# A nanobody interface on a DUF503 domain-containing protein

The surface considered here, on a DUF503 domain-containing protein from Bacillales, consists of one face of a helix, the neighbouring β-strands and the loop that leads from the helix into the sheet. A nanobody (VHH) covers it using all three CDRs and part of its framework. Every structure and every verdict on binding below is predicted, and none has been measured.

Target sequence: MIIGTMTCHCRVPASTSLKDKRRVIKSVITRIKNRYNVSIAEVDMQDHQQLATIGMGVVANTKKQVERELNFALKVLDGEHELEVLSVDHWVG

Starting nanobody: QVQLVESGGALVQPGGSLRLSCAASGFTLSDYGTRWYRQAPGKEREWVAGMNNGGDRLSYEDSVKGRFTISRDDARNTVYLQMNSLKPEDTAVYYCNVLTVLNYWGQGTQVTVSS

A model of the two together, with the target as the first chain:
């Protein structure tokens, strides 16, 4: 059993309110949940008007499968026009 | 083997310009989003600029907007950071990285802006 996690440090540059930021974050999280078998949530910066930290987790049989699933989810985040992924940290066990 | 090698850092005077290069090997840069970061002594590493994997969306940290430009040469598998109107506050070690599950950091390249 292999477990992988990724922490994505993001910003919503056009956000002018906490409500604006949360709308963008909730939308992208829902889209990833609907497409991929990943556990995903906003895990830090919940009260920041523009910043958000999104955490993701995957369990699979191989390291390669874990990495593939996390990469798919990351590409959705990087492709979202309202969101900027600033950096990622990940761990695979 | 994934490898990222930063180069082009130098000592420059305020108002000067530099172009940093980040050469990638072991993978194709255009498959991933790319990011430039910098770290000044005693500070946390901070994001400076980014390009998505398609190369059609560029973004910059507010303090460098209008002065720095990220670009990519797919034939050379290299991403660049053109830095103009340099200020002493831009003094840092500069790093490039790609948005992937494999988090590889190079040694960085030192930029020093001093009169």
């Amino acid at each position: 059993m292999i477990i992988g996690t990724m922490t994505c440090h993001c910003r919503v540059p056009a956000s002018t309110s906490l409500k604006d930021k949360r709308r963008v974050i909730k939308s992208v999280i829902t889209r990833i949940k609907n497409r991929y078998n990943v556990s995903i949530a906003e895990v830090d910066m919940q009260d920041h008007q523009q910043l958000a930290t999104i955490g993701m987790g995957v369990v699979a049989n191989t390291k390669k499968q874990v990495e593939r699933e996390l990469n798919f989810a990351l590409k959705v985040l990087d492709g979202e026009h309202e969101l900027e992924v600033l950096s990622v940290d990940h761990w695979v066990g | 083997q994934v490898q990222l090698v930063e180069s082009g850092g130098a000592l420059v005077q305020p108002g000067g310009s530099l172009r940093l290069s980040c050469a990638a090997s072991g993978f194709t840069l255009s498959d991933y989003g790319t990011r430039w970061y910098r770290q000044a002594p005693g500070k946390e590493r901070e994001w400076v600029a980014g390009m998505n994997n398609g190369g059609d969306r560029l973004s910059y940290e507010d303090s460098v907007k209008g002065r720095f430009t990220i670009s990519r040469d797919d034939a050379r598998n290299t991403v660049y950071l053109q830095m103009n109107s340099l200020k002493p506050e831009d003094t840092a070690v500069y790093y490039c990285n790609v948005l992937t599950v494999l988090n590889y950091w190079g040694q960085g390249t030192q930029v020093t802006v001093s009169s």

Residues are numbered sequentially along each chain, not by an antibody scheme. Mutations are always in the nanobody, and each variant is built on and compared with the current lead, initially the starting design.

## The strand and the CDR3 contacts

The first variant is S59N+L102Q. In CDR2, S59 rests against target E84, while in CDR3 the backbone of L102 hydrogen-bonds to target H90. The pair is expected to hurt binding. The variant cannot be placed reliably on the target, so its contacts are unknown and neither amide can be blamed individually.

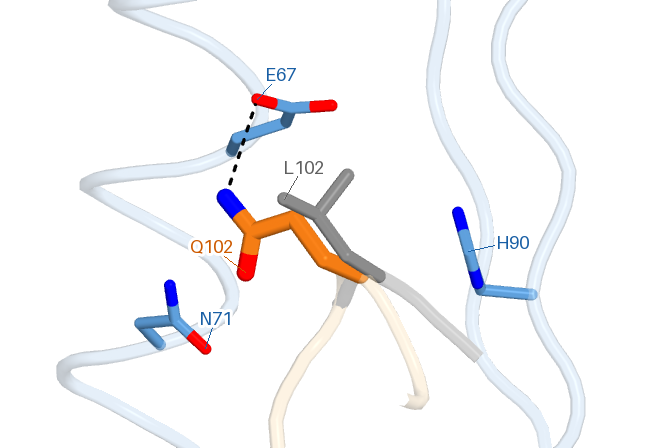
L102Q near target E67, N71 and H90, with the old side chain in gray, the new one in orange and target residues in blue. Throughout, dashed lines are the polar contacts of just the one model drawn; the text counts only contacts that most of the models share.

S59Q changes only the serine that lies against target E84. It too is expected to hurt, and it yields no dependable model of the complex. A flexible polar amide may suit this patch of strand poorly, giving up bound water without finding a good partner.

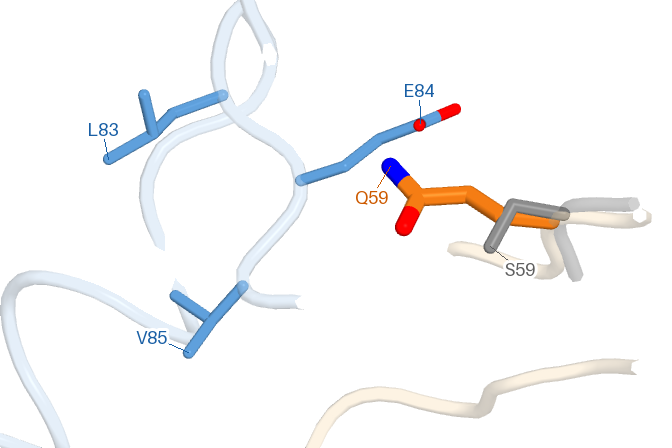
S59Q beside target L83, E84 and V85.

V101G+N103S shortens two CDR3 residues. V101 nestles among target M6, E67, L70, N71 and H90, with backbone hydrogen bonds to the last two; N103 lies against H90 and also bonds to it through the backbone. A large loss of affinity is expected, and the binding geometry becomes uncertain. Glycine plausibly empties the valine's niche and loosens the loop, although N103S may contribute.

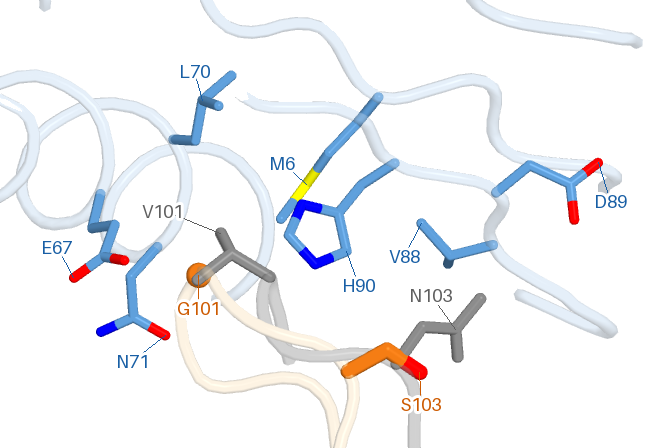
V101G+N103S with target M6, E67, L70, N71, V88, D89 and H90.

## Between helix and sheet

R35Y+S59N pairs a CDR1 mutation with the asparagine tried earlier. R35 forms a salt bridge with target D78 and a hydrogen bond to the backbone of target V85, tying helix to strand, while S59 contacts target E84. This combination is expected to hurt badly, and no clear docking emerges. Tyrosine cannot supply arginine's charge, but this variant alone does not separate the two mutations.

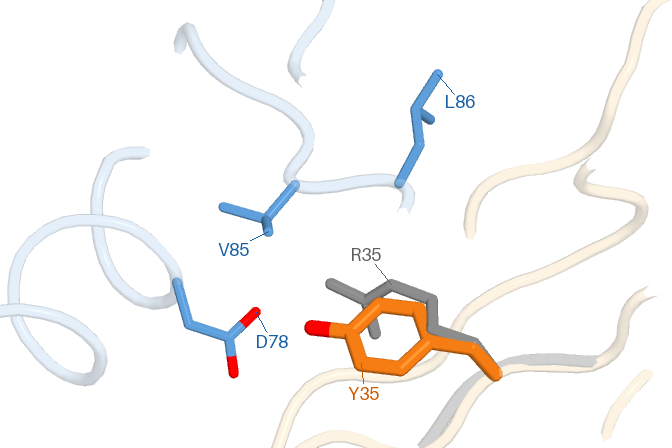
R35Y near target D78, V85 and L86, with the variant superimposed on the earlier design's pose.

In L99W+L102I, both changes fall in CDR3. L99 sits against target L74, D78, V85 and V88, and L102 makes its backbone bond to target H90. Predicted binding suffers greatly, with no trustworthy complex to inspect. Tryptophan may be too bulky for the space between helix and strand, or the β-branched isoleucine may disturb the loop.

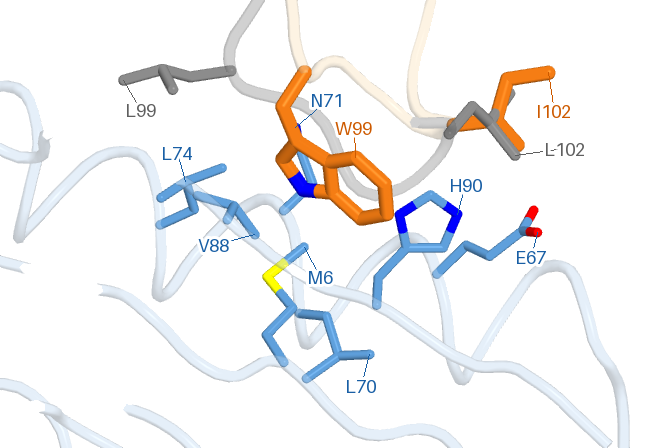
L99W+L102I with target M6, E67, L70, N71, L74, V88 and H90.

V101S alters just the valine whose neighbours include target M6 and L70. The mutation is expected to hurt and leaves the nanobody's placement unresolved. Serine keeps a backbone capable of the same hydrogen bonds, so the likely deficit is nonpolar packing, which glycine also lacks.

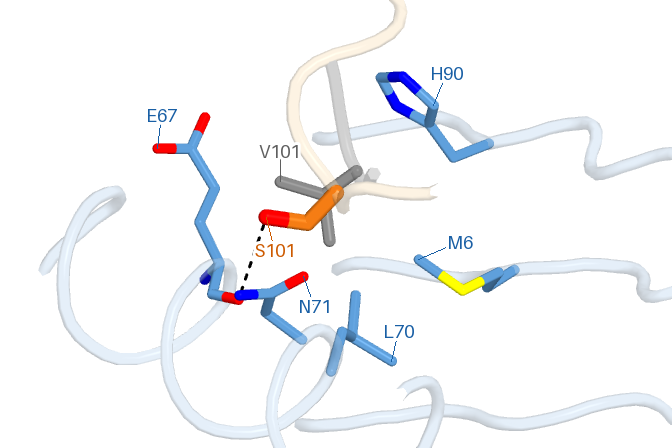
V101S among target M6, E67, L70, N71 and H90.

R57H+S59D moves to CDR2, where R57 hydrogen-bonds to the backbone of target L83 and S59 meets target E84. Weaker binding is expected, again without a reliable structure. Histidine lacks arginine's reach and is usually uncharged, and aspartate would bring a negative charge close to E84. Either could account for the loss.

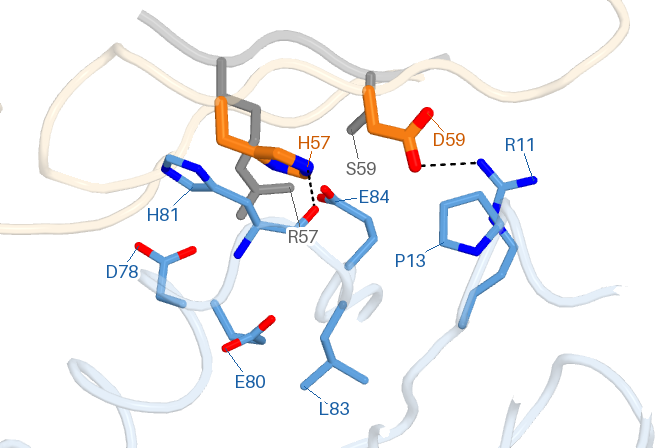
R57H+S59D with target R11, P13, D78, E80, H81, L83 and E84.

L99G removes the side chain that contacts target L74, D78, V85 and V88. This is expected to hurt, and the prediction settles on no particular arrangement. The leucine probably earns its place by covering that largely hydrophobic patch, and may also steady CDR3.

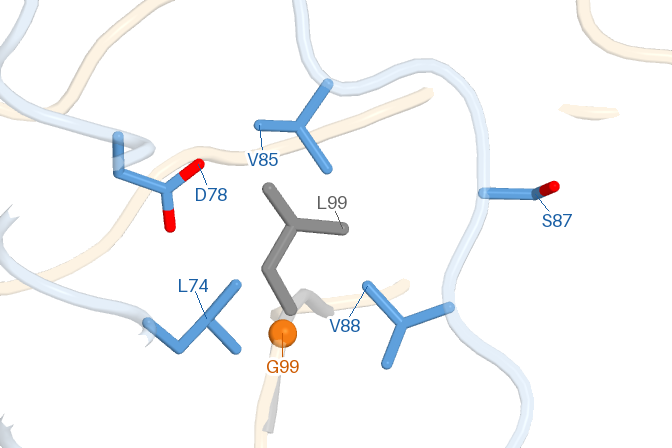
L99G facing target L74, D78, V85, S87 and V88.

## Around target D78

R35Y on its own replaces the arginine that links target D78 to the V85 backbone. Even without S59N, it is expected to hurt severely, and no convincing complex forms in the model. The likeliest explanation is that the covered aspartate needs a positive partner, one that can also donate a hydrogen bond to the strand.

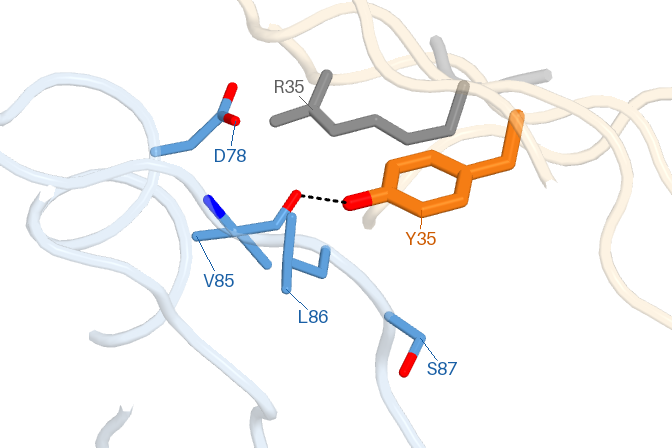
R35Y with target D78, V85, L86 and S87.

G33D+R57Y changes a CDR1 glycine that only grazes target D78, together with the arginine bonded to the target L83 backbone. The expected result is a steep fall in affinity, with the nanobody's position left in doubt. An aspartate at 33 could crowd and repel D78, while tyrosine at 57 removes a positive charge near an acidic stretch of the target. Their shares cannot be assigned.

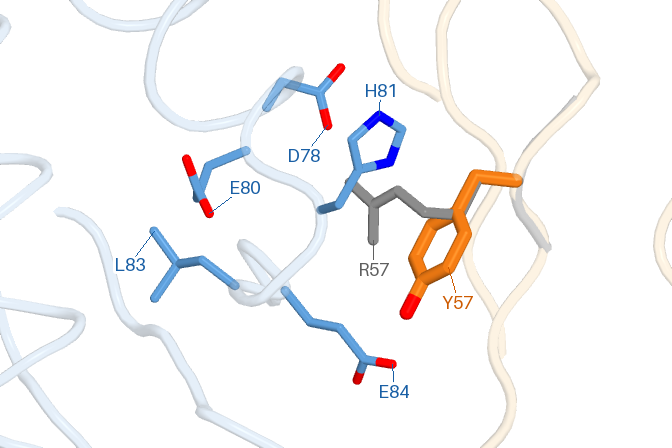
R57Y near target D78, E80, H81, L83 and E84, with the variant superimposed on the earlier design's pose.

N52S shortens a CDR2 residue that makes only marginal contact with target D78. It is expected to make little difference, and the starting design remains the current lead. Serine brushes D78 just as lightly, suggesting that the amide adds little in this design.

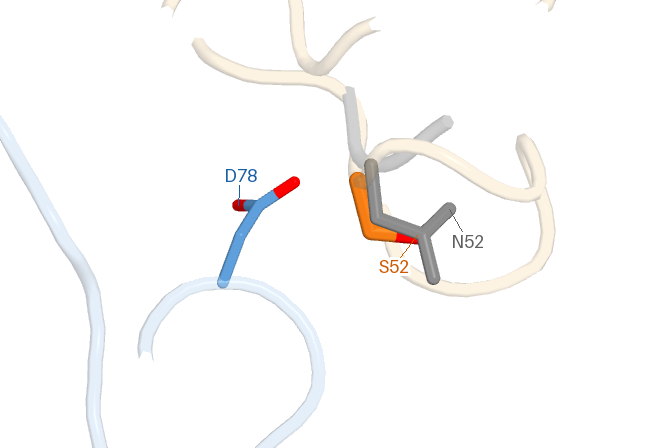
N52S beside target D78.

G33E+N53Y enlarges two residues, in CDR1 and CDR2, that each lie at the fringe of target D78. Together they are expected to hurt considerably, and their contacts cannot be read with confidence. This is the second large loss involving an acid at 33, which points toward repulsion or crowding, although neither acid is tested alone.

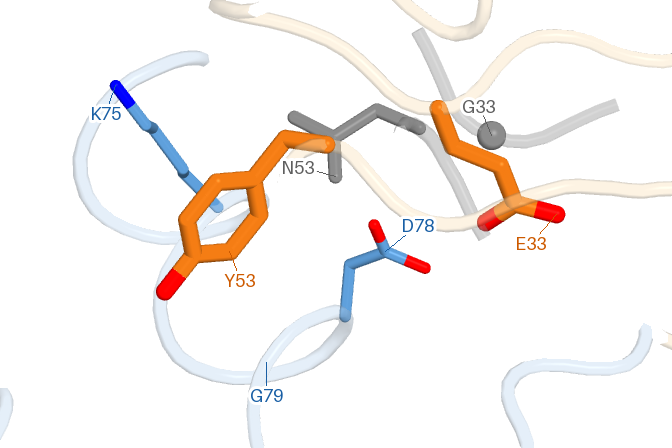
G33E+N53Y with target K75, D78 and G79.

N53Y+L102Y places tyrosines at two separate sites. N53 scarcely reaches target D78, and L102 contributes its backbone bond to target H90. This pair is expected to help, and it becomes the current lead. Y53 now lies against D78 and bonds to it through its own backbone, while Y102 packs against target E67 and hydrogen-bonds to it. Elsewhere, nanobody D31 gains a backbone hydrogen bond to target K75, and framework Y37 stops packing against target L86.

The rings probably help by covering more of the helix at both ends of the site, though neither can take sole credit. That Y53 is accommodated here also strengthens the suspicion against G33E.

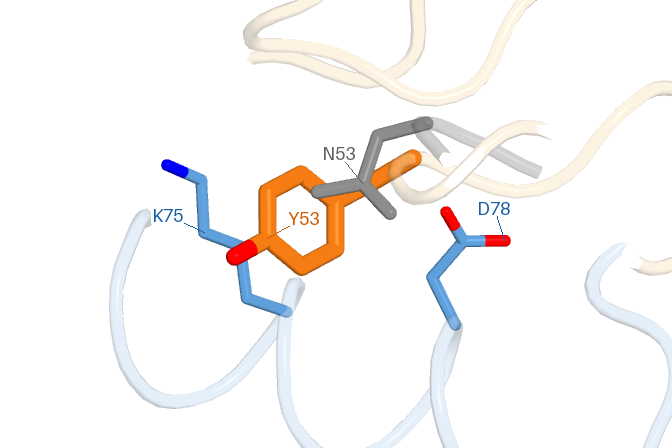
N53Y with target K75 and D78.

## The sheet surface and the helix face

S59F, made on the two-tyrosine design, replaces the serine against target E84 with an aromatic ring. It is expected to help greatly and is carried forward. F59 keeps the E84 contact and extends to target L86. The site appears to reward nonpolar surface, which can cover the leucine and the aliphatic part of the glutamate. This would fit the losses in variants with glutamine, asparagine or aspartate here, although those were made on the starting design and only glutamine was isolated.

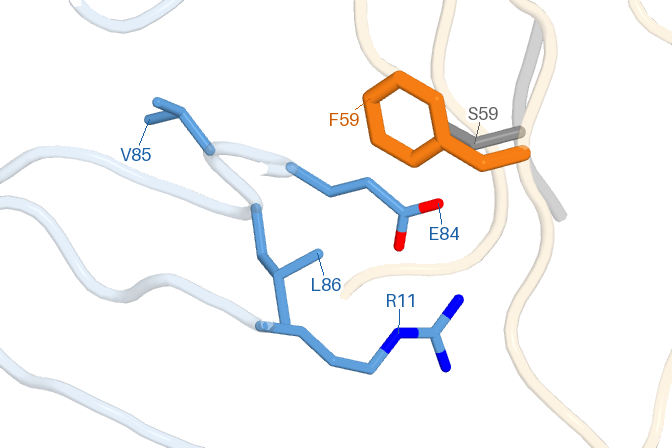
S59F with target R11, E84, V85 and L86.

G54L+T100Y alters a CDR2 glycine with no consistent target contact and a CDR3 threonine that hydrogen-bonds to target N71. The expectation is that the pair helps, making it the current lead. Y100 trades the hydrogen bond for packing against N71, whereas L54 only skims target G79. Nanobody N52 now packs against target D78, but R57 loses a bond that it made to the target E80 backbone in the preceding lead, and V101 loses its packing against target H90. Broader coverage of the helix may outweigh these losses, but the contacts do not establish which mutation matters more.

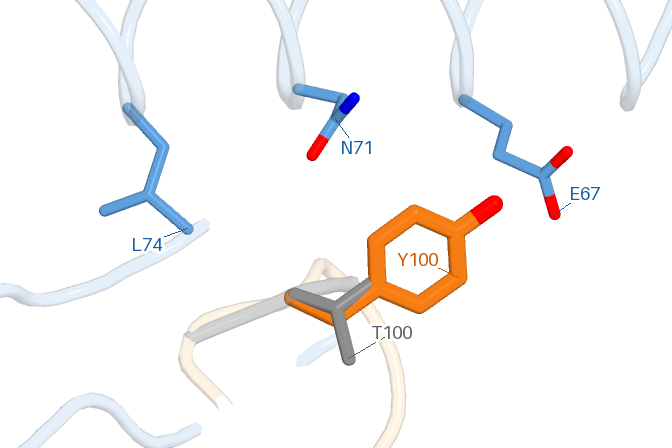
T100Y with target E67, N71 and L74.

Y53E+Y102L exchanges the two tyrosines introduced together. In the current lead, Y53 spreads over target K75, D78 and G79 and makes a backbone bond to D78, while Y102 packs against and bonds to target E67. The exchange is expected to hurt and is not kept. E53 does form a salt bridge with K75, but L102 makes only glancing contact with target H90. Three other contacts disappear: N52 with target D78, L99 with target L74, and a salt bridge from R57 to target E84. One new ion pair, probably exposed to solvent, seems unable to replace the packing of two rings.

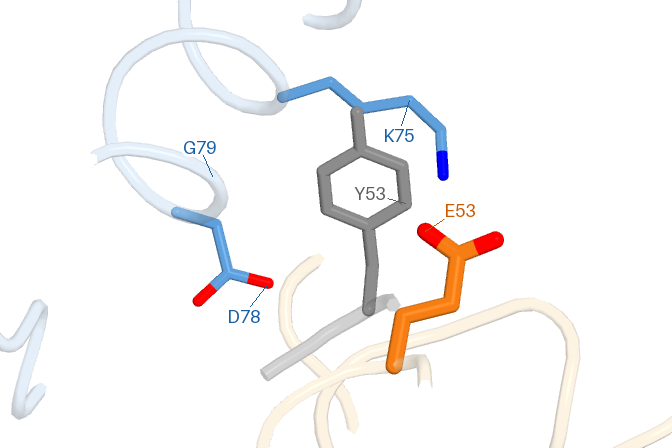
Y53E with target K75, D78 and G79.

L54Q puts a polar side chain in place of the leucine that skims target G79. Predicted binding is essentially unchanged, so the leucine stays. Q54 lightly touches both D78 and G79, as befits a peripheral position. Hydrophobicity at 54 therefore seems unimportant, though replacing the original glycine could still have influenced the loop.

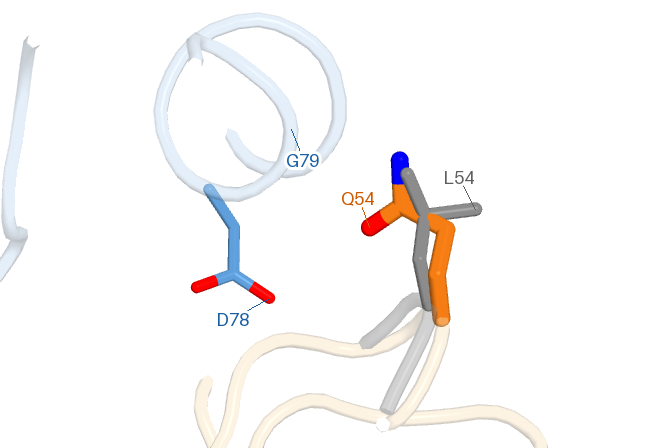
L54Q near target D78 and G79.

## What the target asks of a binder

The best design overall carries N53Y+G54L+S59F+T100Y+L102Y. It is expected to bind far better than the starting nanobody, and its interface is predicted with confidence.

Final nanobody: QVQLVESGGALVQPGGSLRLSCAASGFTLSDYGTRWYRQAPGKEREWVAGMNYLGDRLFYEDSVKGRFTISRDDARNTVYLQMNSLKPEDTAVYYCNVLYVYNYWGQGTQVTVSS

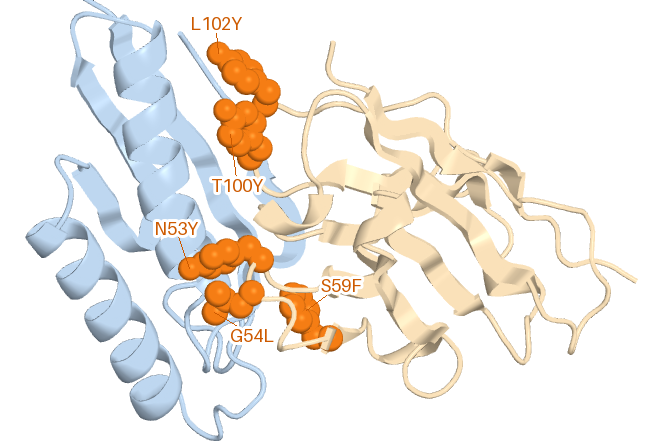
The whole final complex, with the target in pale blue, the nanobody in pale orange and side chains that differ from the start as orange spheres.

The predictions favor preserving a central set of contacts. Nanobody R35 supplies a positive charge for target D78 and a hydrogen bond to the V85 backbone. L99 and V101 supply moderately sized aliphatic side chains, the former against target L74, V85 and V88 and the latter against M6 and L70. R57, which bonds to the target H81 and L83 backbones and pairs with E84, also appears worth keeping, although it is never mutated alone. Framework residues Y37, W47, Y60 and D62 contact target R11, L86 and S87, but their importance is untested.

Around this centre, the predictions favor aromatic side chains. The clearest case is F59 over target E84 and L86. Tyrosines at 53, 100 and 102 cover the target helix from E67 to G79, though each is supported only in combination with another mutation. Positions 52 and 54 tolerate the substitutions tried.

The predictions argue against replacing R35 with tyrosine, stripping nonpolar bulk from 99 or 101, and placing a polar amide at 59. With less certainty, because the evidence comes from paired mutations, they also disfavor tryptophan at 99, acids at 33 or 59, and giving up ring packing at 53 for a salt bridge.